Designing an antibody against alanine dehydrogenase

The target is a segment of bacterial alanine dehydrogenase, an enzyme that interconverts alanine and pyruvate. The binder is an antibody Fv.

Target sequence: MKIGVPKEIKDKENRVALTPAGARALVEAGHEVLVQGGAGLGSGFLDTEYLAAGARSVGVEEAWDAELVLKVKNPSNRNMAI

Starting heavy and light chains: VH: EVQLVESGGGLVQPGGSLRLSCAASGFTSRVLIIHWVRQAPGKGLEWVGWILIERGLTDYADSVKGRFTISADTSKNTAYLQMNSLRAEDTAVYYCARLFDEDNYWGQGTLVTVSS VL: DIQMTQSPSSLSASVGDRVTITCRASQDILDVFAWYQQKPGKAPKLLIYSASSLKSGVPSRFSGSGSGTDFTLTISSLQPEDFATYYCQQSHLEPYTFGQGTKVEIK

Predicted structure:
Amino acid sequence: MKIGVPKEIKDKENRVALTPAGARALVEAGHEVLVQGGAGLGSGFLDTEYLAAGARSVGVEEAWDAELVLKVKNPSNRNMAI
Amino acid sequence: EVQLVESGGGLVQPGGSLRLSCAASGFTSRVLIIHWVRQAPGKGLEWVGWILIERGLTDYADSVKGRFTISADTSKNTAYLQMNSLRAEDTAVYYCARLFDEDNYWGQGTLVTVSS
Amino acid sequence: DIQMTQSPSSLSASVGDRVTITCRASQDILDVFAWYQQKPGKAPKLLIYSASSLKSGVPSRFSGSGSGTDFTLTISSLQPEDFATYYCQQSHLEPYTFGQGTKVEIK
Repeated sequence: MKIGVPKEIKDKENRVALTPAGARALVEAGHEVLVQGGAGLGSGFLDTEYLAAGARSVGVEEAWDAELVLKVKNPSNRNMAI
Repeated sequence: EVQLVESGGGLVQPGGSLRLSCAASGFTSRVLIIHWVRQAPGKGLEWVGWILIERGLTDYADSVKGRFTISADTSKNTAYLQMNSLRAEDTAVYYCARLFDEDNYWGQGTLVTVSS
Repeated sequence: DIQMTQSPSSLSASVGDRVTITCRASQDILDVFAWYQQKPGKAPKLLIYSASSLKSGVPSRFSGSGSGTDFTLTISSLQPEDFATYYCQQSHLEPYTFGQGTKVEIK
């Protein structure tokens, strides 16, 4: 399954929906993990950490065009995609 | 046939406002992200921002953040660029574009001139 | 911001010449990189995406190479319709940025 992790765009949102460790788990389970470049920087995760986990670093379009899109959930988050 | 058509360019004074439109047709993609890219006369290309049409999600270059707003009318498959507090350095041809690997399409552009 | 620096800024060449244009990114952009051709009064036209993938319909005389920070566009045998300005672009990190352009003129 293609799983996308877009960069969070909400003002002052520094979290990311998937860590490099989480990305490794999904890749090992046979999923293709597509992380938007810079998605983890606000949480201190470099793009190279996601690459080392077996994820791909992709643009915003490909991250959103995935079969499943992972988003940070907030009490009023209307941007949840799935 | 895929098409993007910009409109709404013109002459405006500094501090003024102008709204551009980008009509999209022929796209079959479930996810449509439209970018705005501008080119000052005789200069290179500068990315302005994008919108995910179906969800209204946007992001912006720092140079325009707070002054420009990108929006969409999904029923018309049209994106808009609302430009406020315009400055001379905003003078450019404004393109809307789909920038996704093979799925790469540009409109013909619309000229915005900001001059006293 | 990632700066994209093209070389040369302009060149003159004859039909049939091999033309090489380079682009350097100020930091690693993987292969998330494209080449565009632009003619006066027209929108840019994609030639190469993902550093080396030729867009459908683009003549095979165009090729791209590189990854990381150093990228090259090659036109193996320049044709009359290839006189244009060429731009590189990175879309790895926002803001997406373009090179300053390389103008290719007929000798």

The site spans helical residues D47, T48, L51, V60, E61, E62, W64 and D65, strand residues Q36, G37 and R56 to V58, and loop residues I9, G38 and G59. Numbering is sequential along each chain. Antibody residues are marked heavy or light, and all others are the target's.

The structures and binding effects here are computed, not measured, and may be mistaken. Each trial is compared with the reference, the best design so far.

The first trial pairs heavy L57Y with light L93S. The heavy leucine rests on I9 and W64, the light one on G37. Predicted binding resembles that of the reference. The tyrosine keeps both contacts and reaches K71, while the serine only grazes G37 and D47, so gains and losses may cancel.

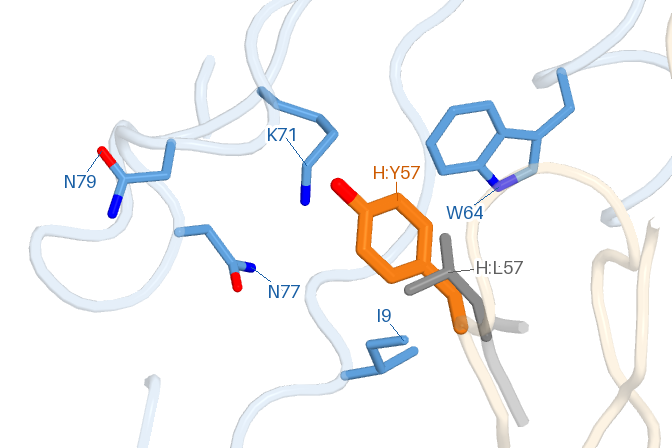
Heavy L57Y near I9, W64 and K71, with the old side chain gray, the new one orange and target residues blue. Throughout, dashed lines are the polar contacts of just the one model drawn; the text counts only contacts that most of the models share.

Heavy R98 only brushes E61. Introduce heavy R98H and you get no real shift in predicted binding. Histidine sits just as loosely, so there is probably little to lose.

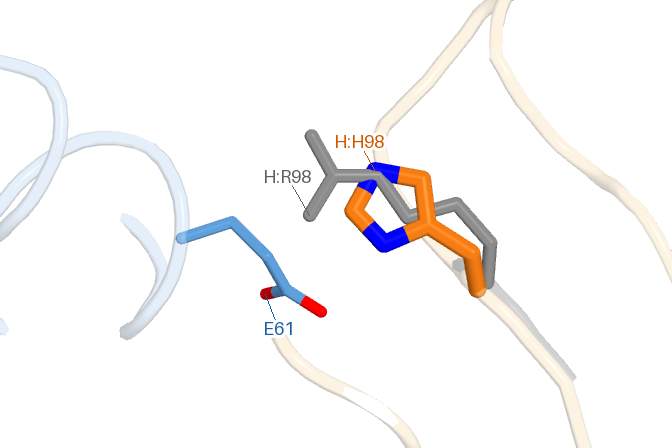
Heavy R98H beside E61.

Light Y96P replaces a tyrosine that grazes Q36 and V60. The model says binding holds level. Proline makes no lasting contact, and E61 trades a hydrogen bond from heavy H35 for a salt bridge with heavy R98, perhaps an even exchange.

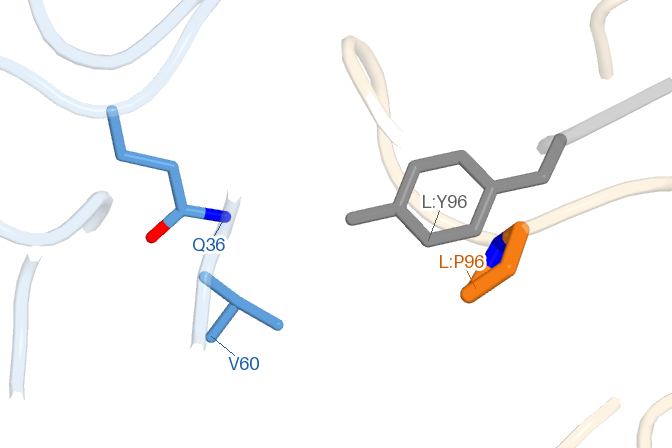
Light Y96P with Q36 and V60.

Heavy R30K changes an arginine that hydrogen-bonds to the backbone of D65 and A66. The variant's computed binding is close to the reference's. Lysine loses those bonds, which suggests they contribute little.

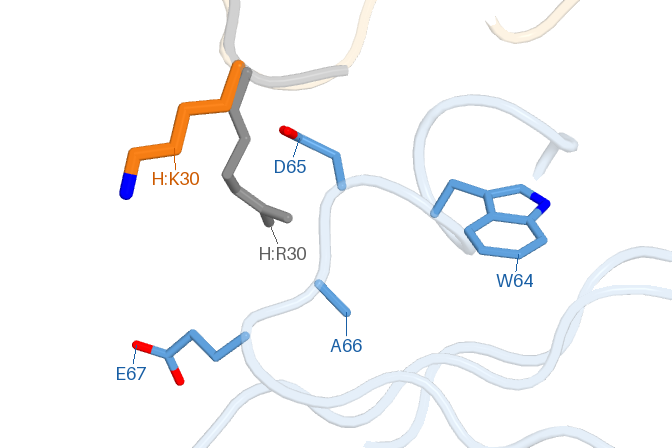
Heavy R30K near D65 and A66.

Heavy L52 lies against W64, and heavy T58 skims I9. Introduce heavy L52F with heavy T58V and predicted binding hardly moves. Both new residues repeat the old contacts and heavy V31 reaches D65, apparently too small a change to matter.

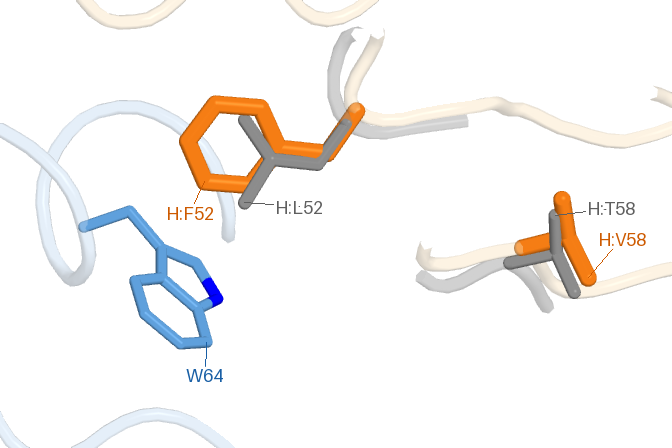
Heavy L52F and heavy T58V, with W64.

Heavy D101G removes a negative charge near the equally negative E62. The model says the interface is about as strong as before. Glycine has no stable contact, and any repulsion it relieves seems minor.

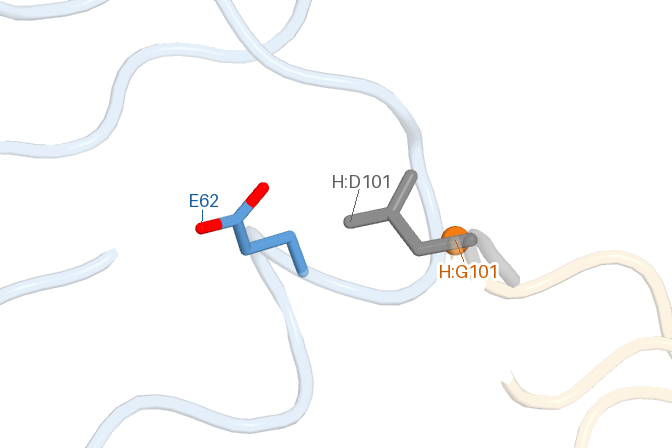
Heavy D101G beside E62.

Heavy V31P and heavy L57I alter two residues resting on W64, the latter also on I9. Predicted binding is on a par with the reference. Those contacts survive and proline adds D65, so this patch seems to accept various nonpolar shapes.

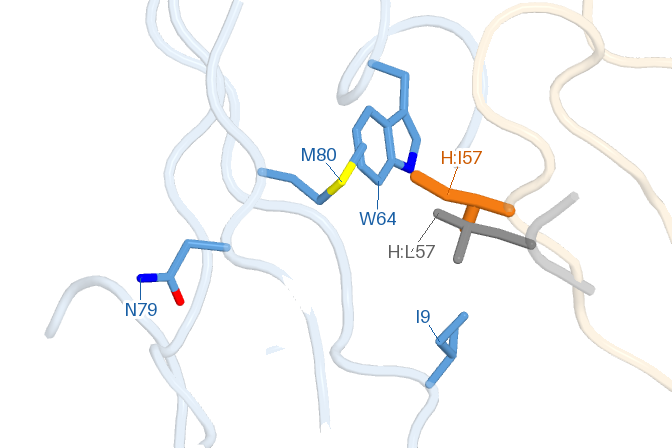
Heavy L57I with I9 and W64.

Light Y96G strips away the ring that grazes Q36 and V60. Expected binding stays about the same. Glycine holds no contact and light L30 slips off L51, suggesting neither position contributes much here.

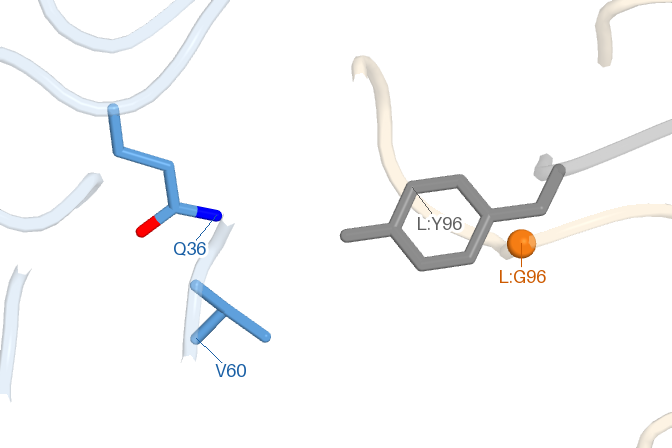
Light Y96G with Q36 and V60.

Light Y96F takes only the hydroxyl from that tyrosine. The model again leaves binding level. Phenylalanine also fails to settle on the target, consistent with a marginal position in this design.

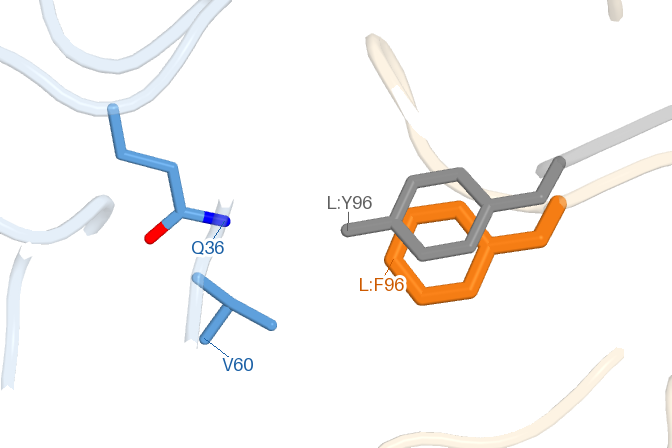
Light Y96F with Q36 and V60.

Heavy R55L and light H92A replace an arginine lying on W64 and a histidine hydrogen-bonded to D47. Predicted binding resembles the reference's. Leucine still covers W64, where heavy I33 takes over from heavy V31, but alanine loses the bond. The contacts do not show why that costs so little.

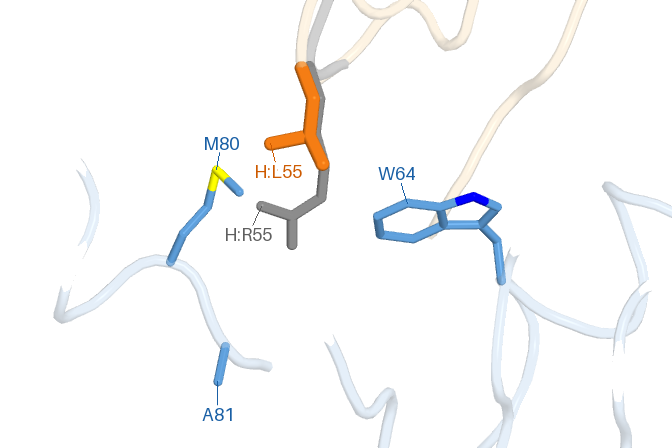
Heavy R55L beside W64.

Heavy L52 touches W64, and heavy L99 brushes E61. Introduce heavy L52I with heavy L99M and no clear shift is predicted. These conservative swaps preserve both contacts, and heavy I33 joins in on W64, seemingly to little effect. With no gain so far, the starting design is still the reference.

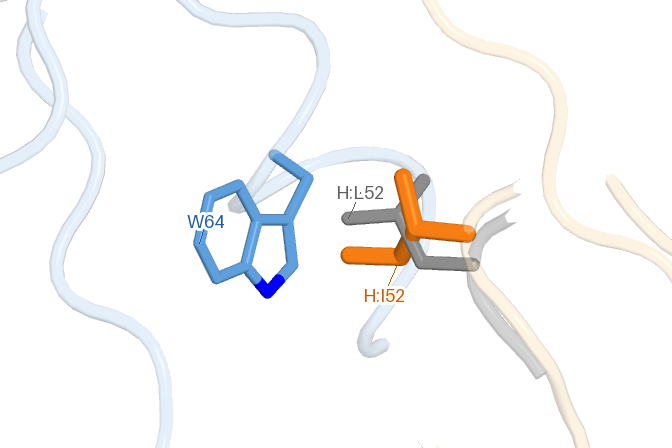
Heavy L52I beside W64.

Light S91K changes a serine with no lasting target contact. The model says it strengthens the interface, and the variant becomes the reference. Lysine forms a salt bridge with E61, probably because its long, positive side chain reaches an acid that serine cannot.

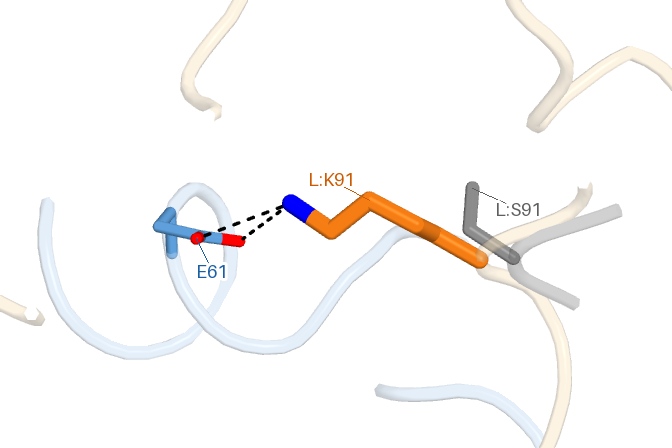
Light S91K beside E61.

Heavy F100H comes with light L30F. The phenylalanine lies across E61, E62 and D65, and the leucine touches L51. Predicted binding surpasses that of the reference, so both swaps carry forward. Histidine keeps the packing and hydrogen-bonds to D65, while the new phenylalanine spreads over D47, T48 and L51. Heavy S29 gains a bond to D65 and the heavy L99 backbone one to E61, though light K91 loses its bridge. A polar ring plausibly suits the acids and a broad ring the other helix, but their shares cannot be separated.

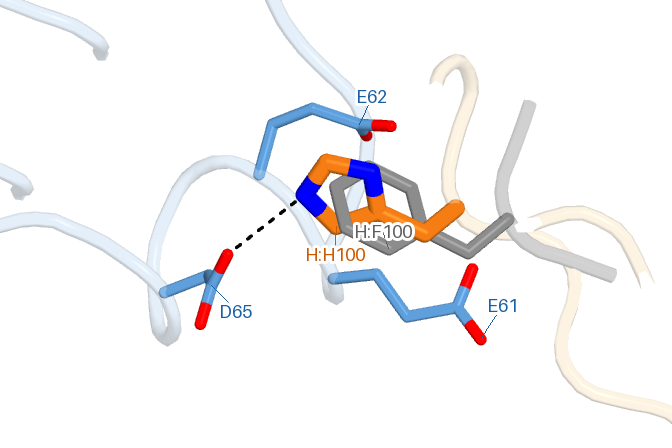
Heavy F100H with E61, E62 and D65.

Light S50 skims R56, while light H92 rests on G37 and hydrogen-bonds to D47. Introduce light S50R with light H92Q and you get an improvement in predicted binding, and a new reference. Arginine packs against R56 despite their like charges, and glutamine bonds to both D47 and S57. Light K91 now pairs with E62, and light Y96 moves its hydrogen bond from Q36 to the V60 backbone. This wider polar network may explain the gain, though neither swap is tested alone.

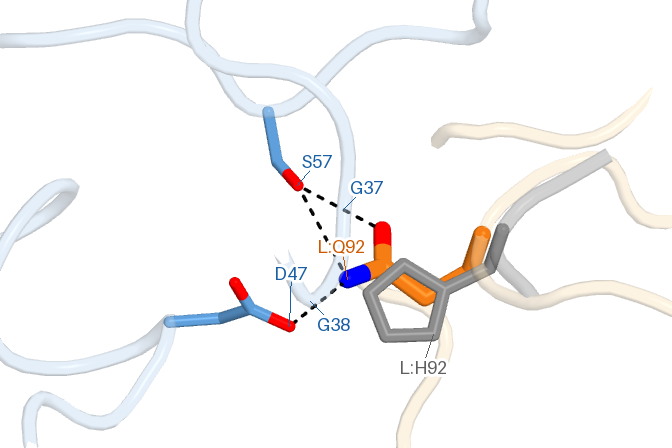
Light H92Q with G37, D47 and S57.

Heavy S29Y replaces the serine bonded to D65. The model says binding is essentially unchanged, so the reference stands. Tyrosine only brushes D65, suggesting that bond is dispensable.

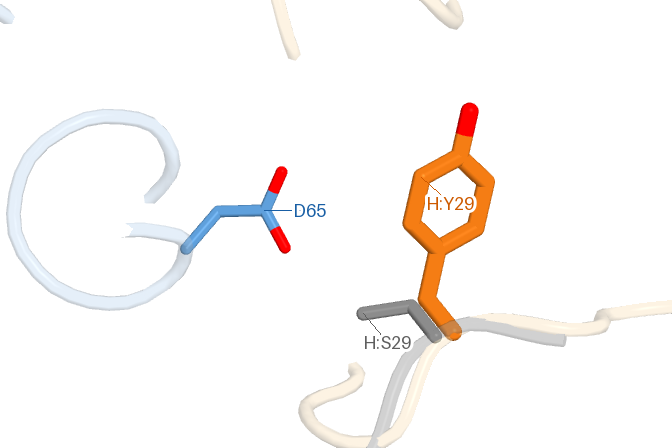
Heavy S29Y beside D65.

Heavy H100R and light Y96N alter the histidine spanning E61, E62 and D65 and the tyrosine bonded to the V60 backbone. Predicted binding trails the reference, and the pair is dropped. Arginine bridges to D65, but loses E62 and a backbone bond to E61, and approaches the positive K2. Asparagine lets go of V60. The new salt bridge apparently cannot repay these combined losses.

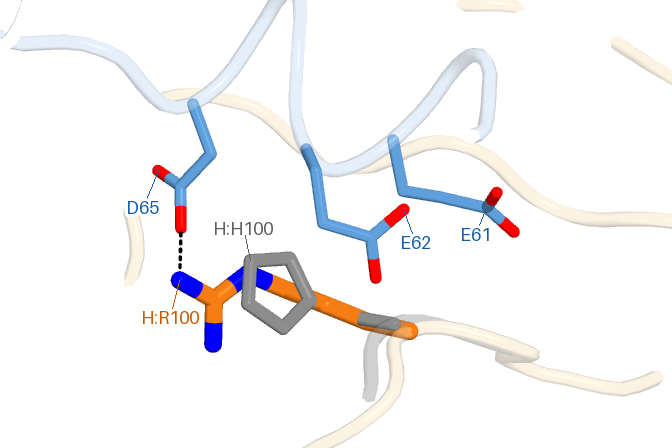
Heavy H100R with E61, E62 and D65.

Heavy I33 sits against V60, E61 and W64, and light E94 grazes Q36 and V60. Introduce heavy I33Y with light E94S and you get a steep decline in predicted binding, so neither is kept. Tyrosine retains the packing and even hydrogen-bonds to W64, while serine makes no stable contact and light Y96 loses its V60 bond. Crowding by the larger ring is possible, but the contacts do not explain so big a drop.

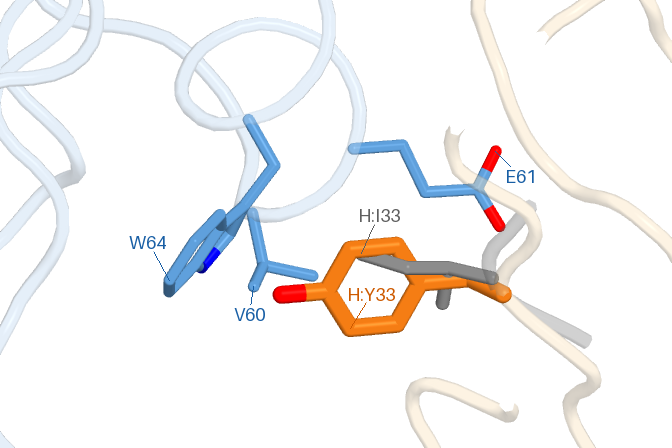
Heavy I33Y with V60, E61 and W64.

Heavy R98F and light K91N replace residues that in this reference form salt bridges with E61 and E62, respectively. The model says the pair weakens the interface, and it is set aside. Both bridges vanish, along with backbone bonds from heavy L99 and heavy H100 to E61. Light R50 picks up E62, but removing positive charge from this acidic patch likely costs more.

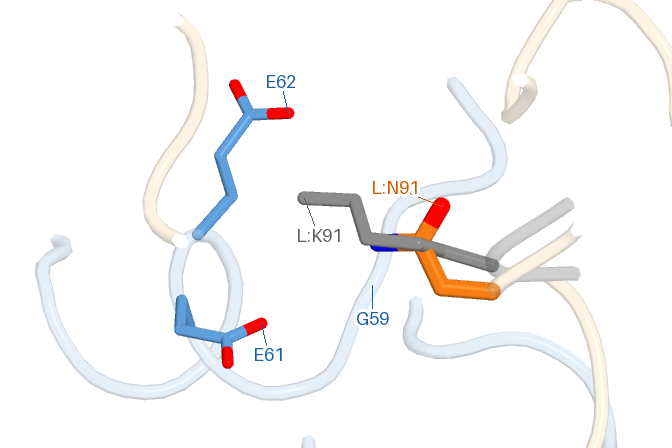
Light K91N with G59, E61 and E62.

The best design overall carries heavy F100H and light L30F, S50R, S91K and H92Q. It is predicted to bind far better than the start, with a confidently modelled interface.

Final sequences: VH: EVQLVESGGGLVQPGGSLRLSCAASGFTSRVLIIHWVRQAPGKGLEWVGWILIERGLTDYADSVKGRFTISADTSKNTAYLQMNSLRAEDTAVYYCARLHDEDNYWGQGTLVTVSS VL: DIQMTQSPSSLSASVGDRVTITCRASQDIFDVFAWYQQKPGKAPKLLIYRASSLKSGVPSRFSGSGSGTDFTLTISSLQPEDFATYYCQQKQLEPYTFGQGTKVEIK

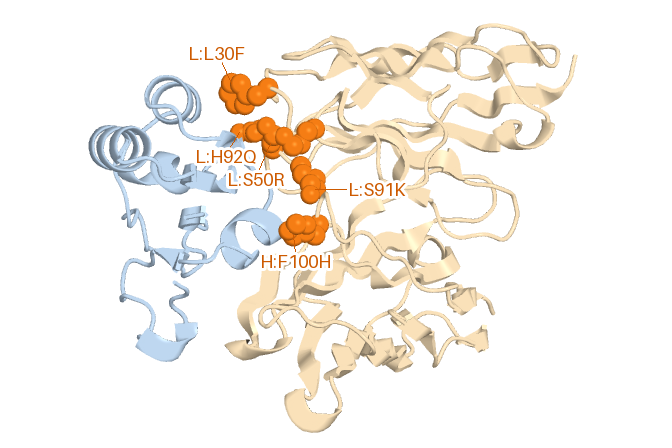
The final complex, with the target pale blue, the binder pale orange and changed side chains as orange spheres.

The predictions favor a binder that meets E61, E62 and D65 with positive charges and hydrogen-bond donors: lysine at light 91, arginine at heavy 98, and histidine at heavy 35 and 100. Light 91 has the clearest support, since its lysine helps as a single swap. Across the site, they favor a broad aromatic at light 30 over D47, T48 and L51, glutamine at light 92 for D47 and S57, and arginine at light 50 against R56, though these swaps arrive in pairs. Tyrosine at light 96 seems unimportant early but later bonds to the V60 backbone.

Around I9, V60 and W64, nonpolar packing from heavy 31, 33, 50, 52 and 57 serves, and the swaps tried at heavy 31, 52 and 57 bring no predicted gain. The models argue against removing the positive charges at heavy 98 and light 91 together, against heavy H100R with light Y96N, and most strongly against heavy I33Y with light E94S.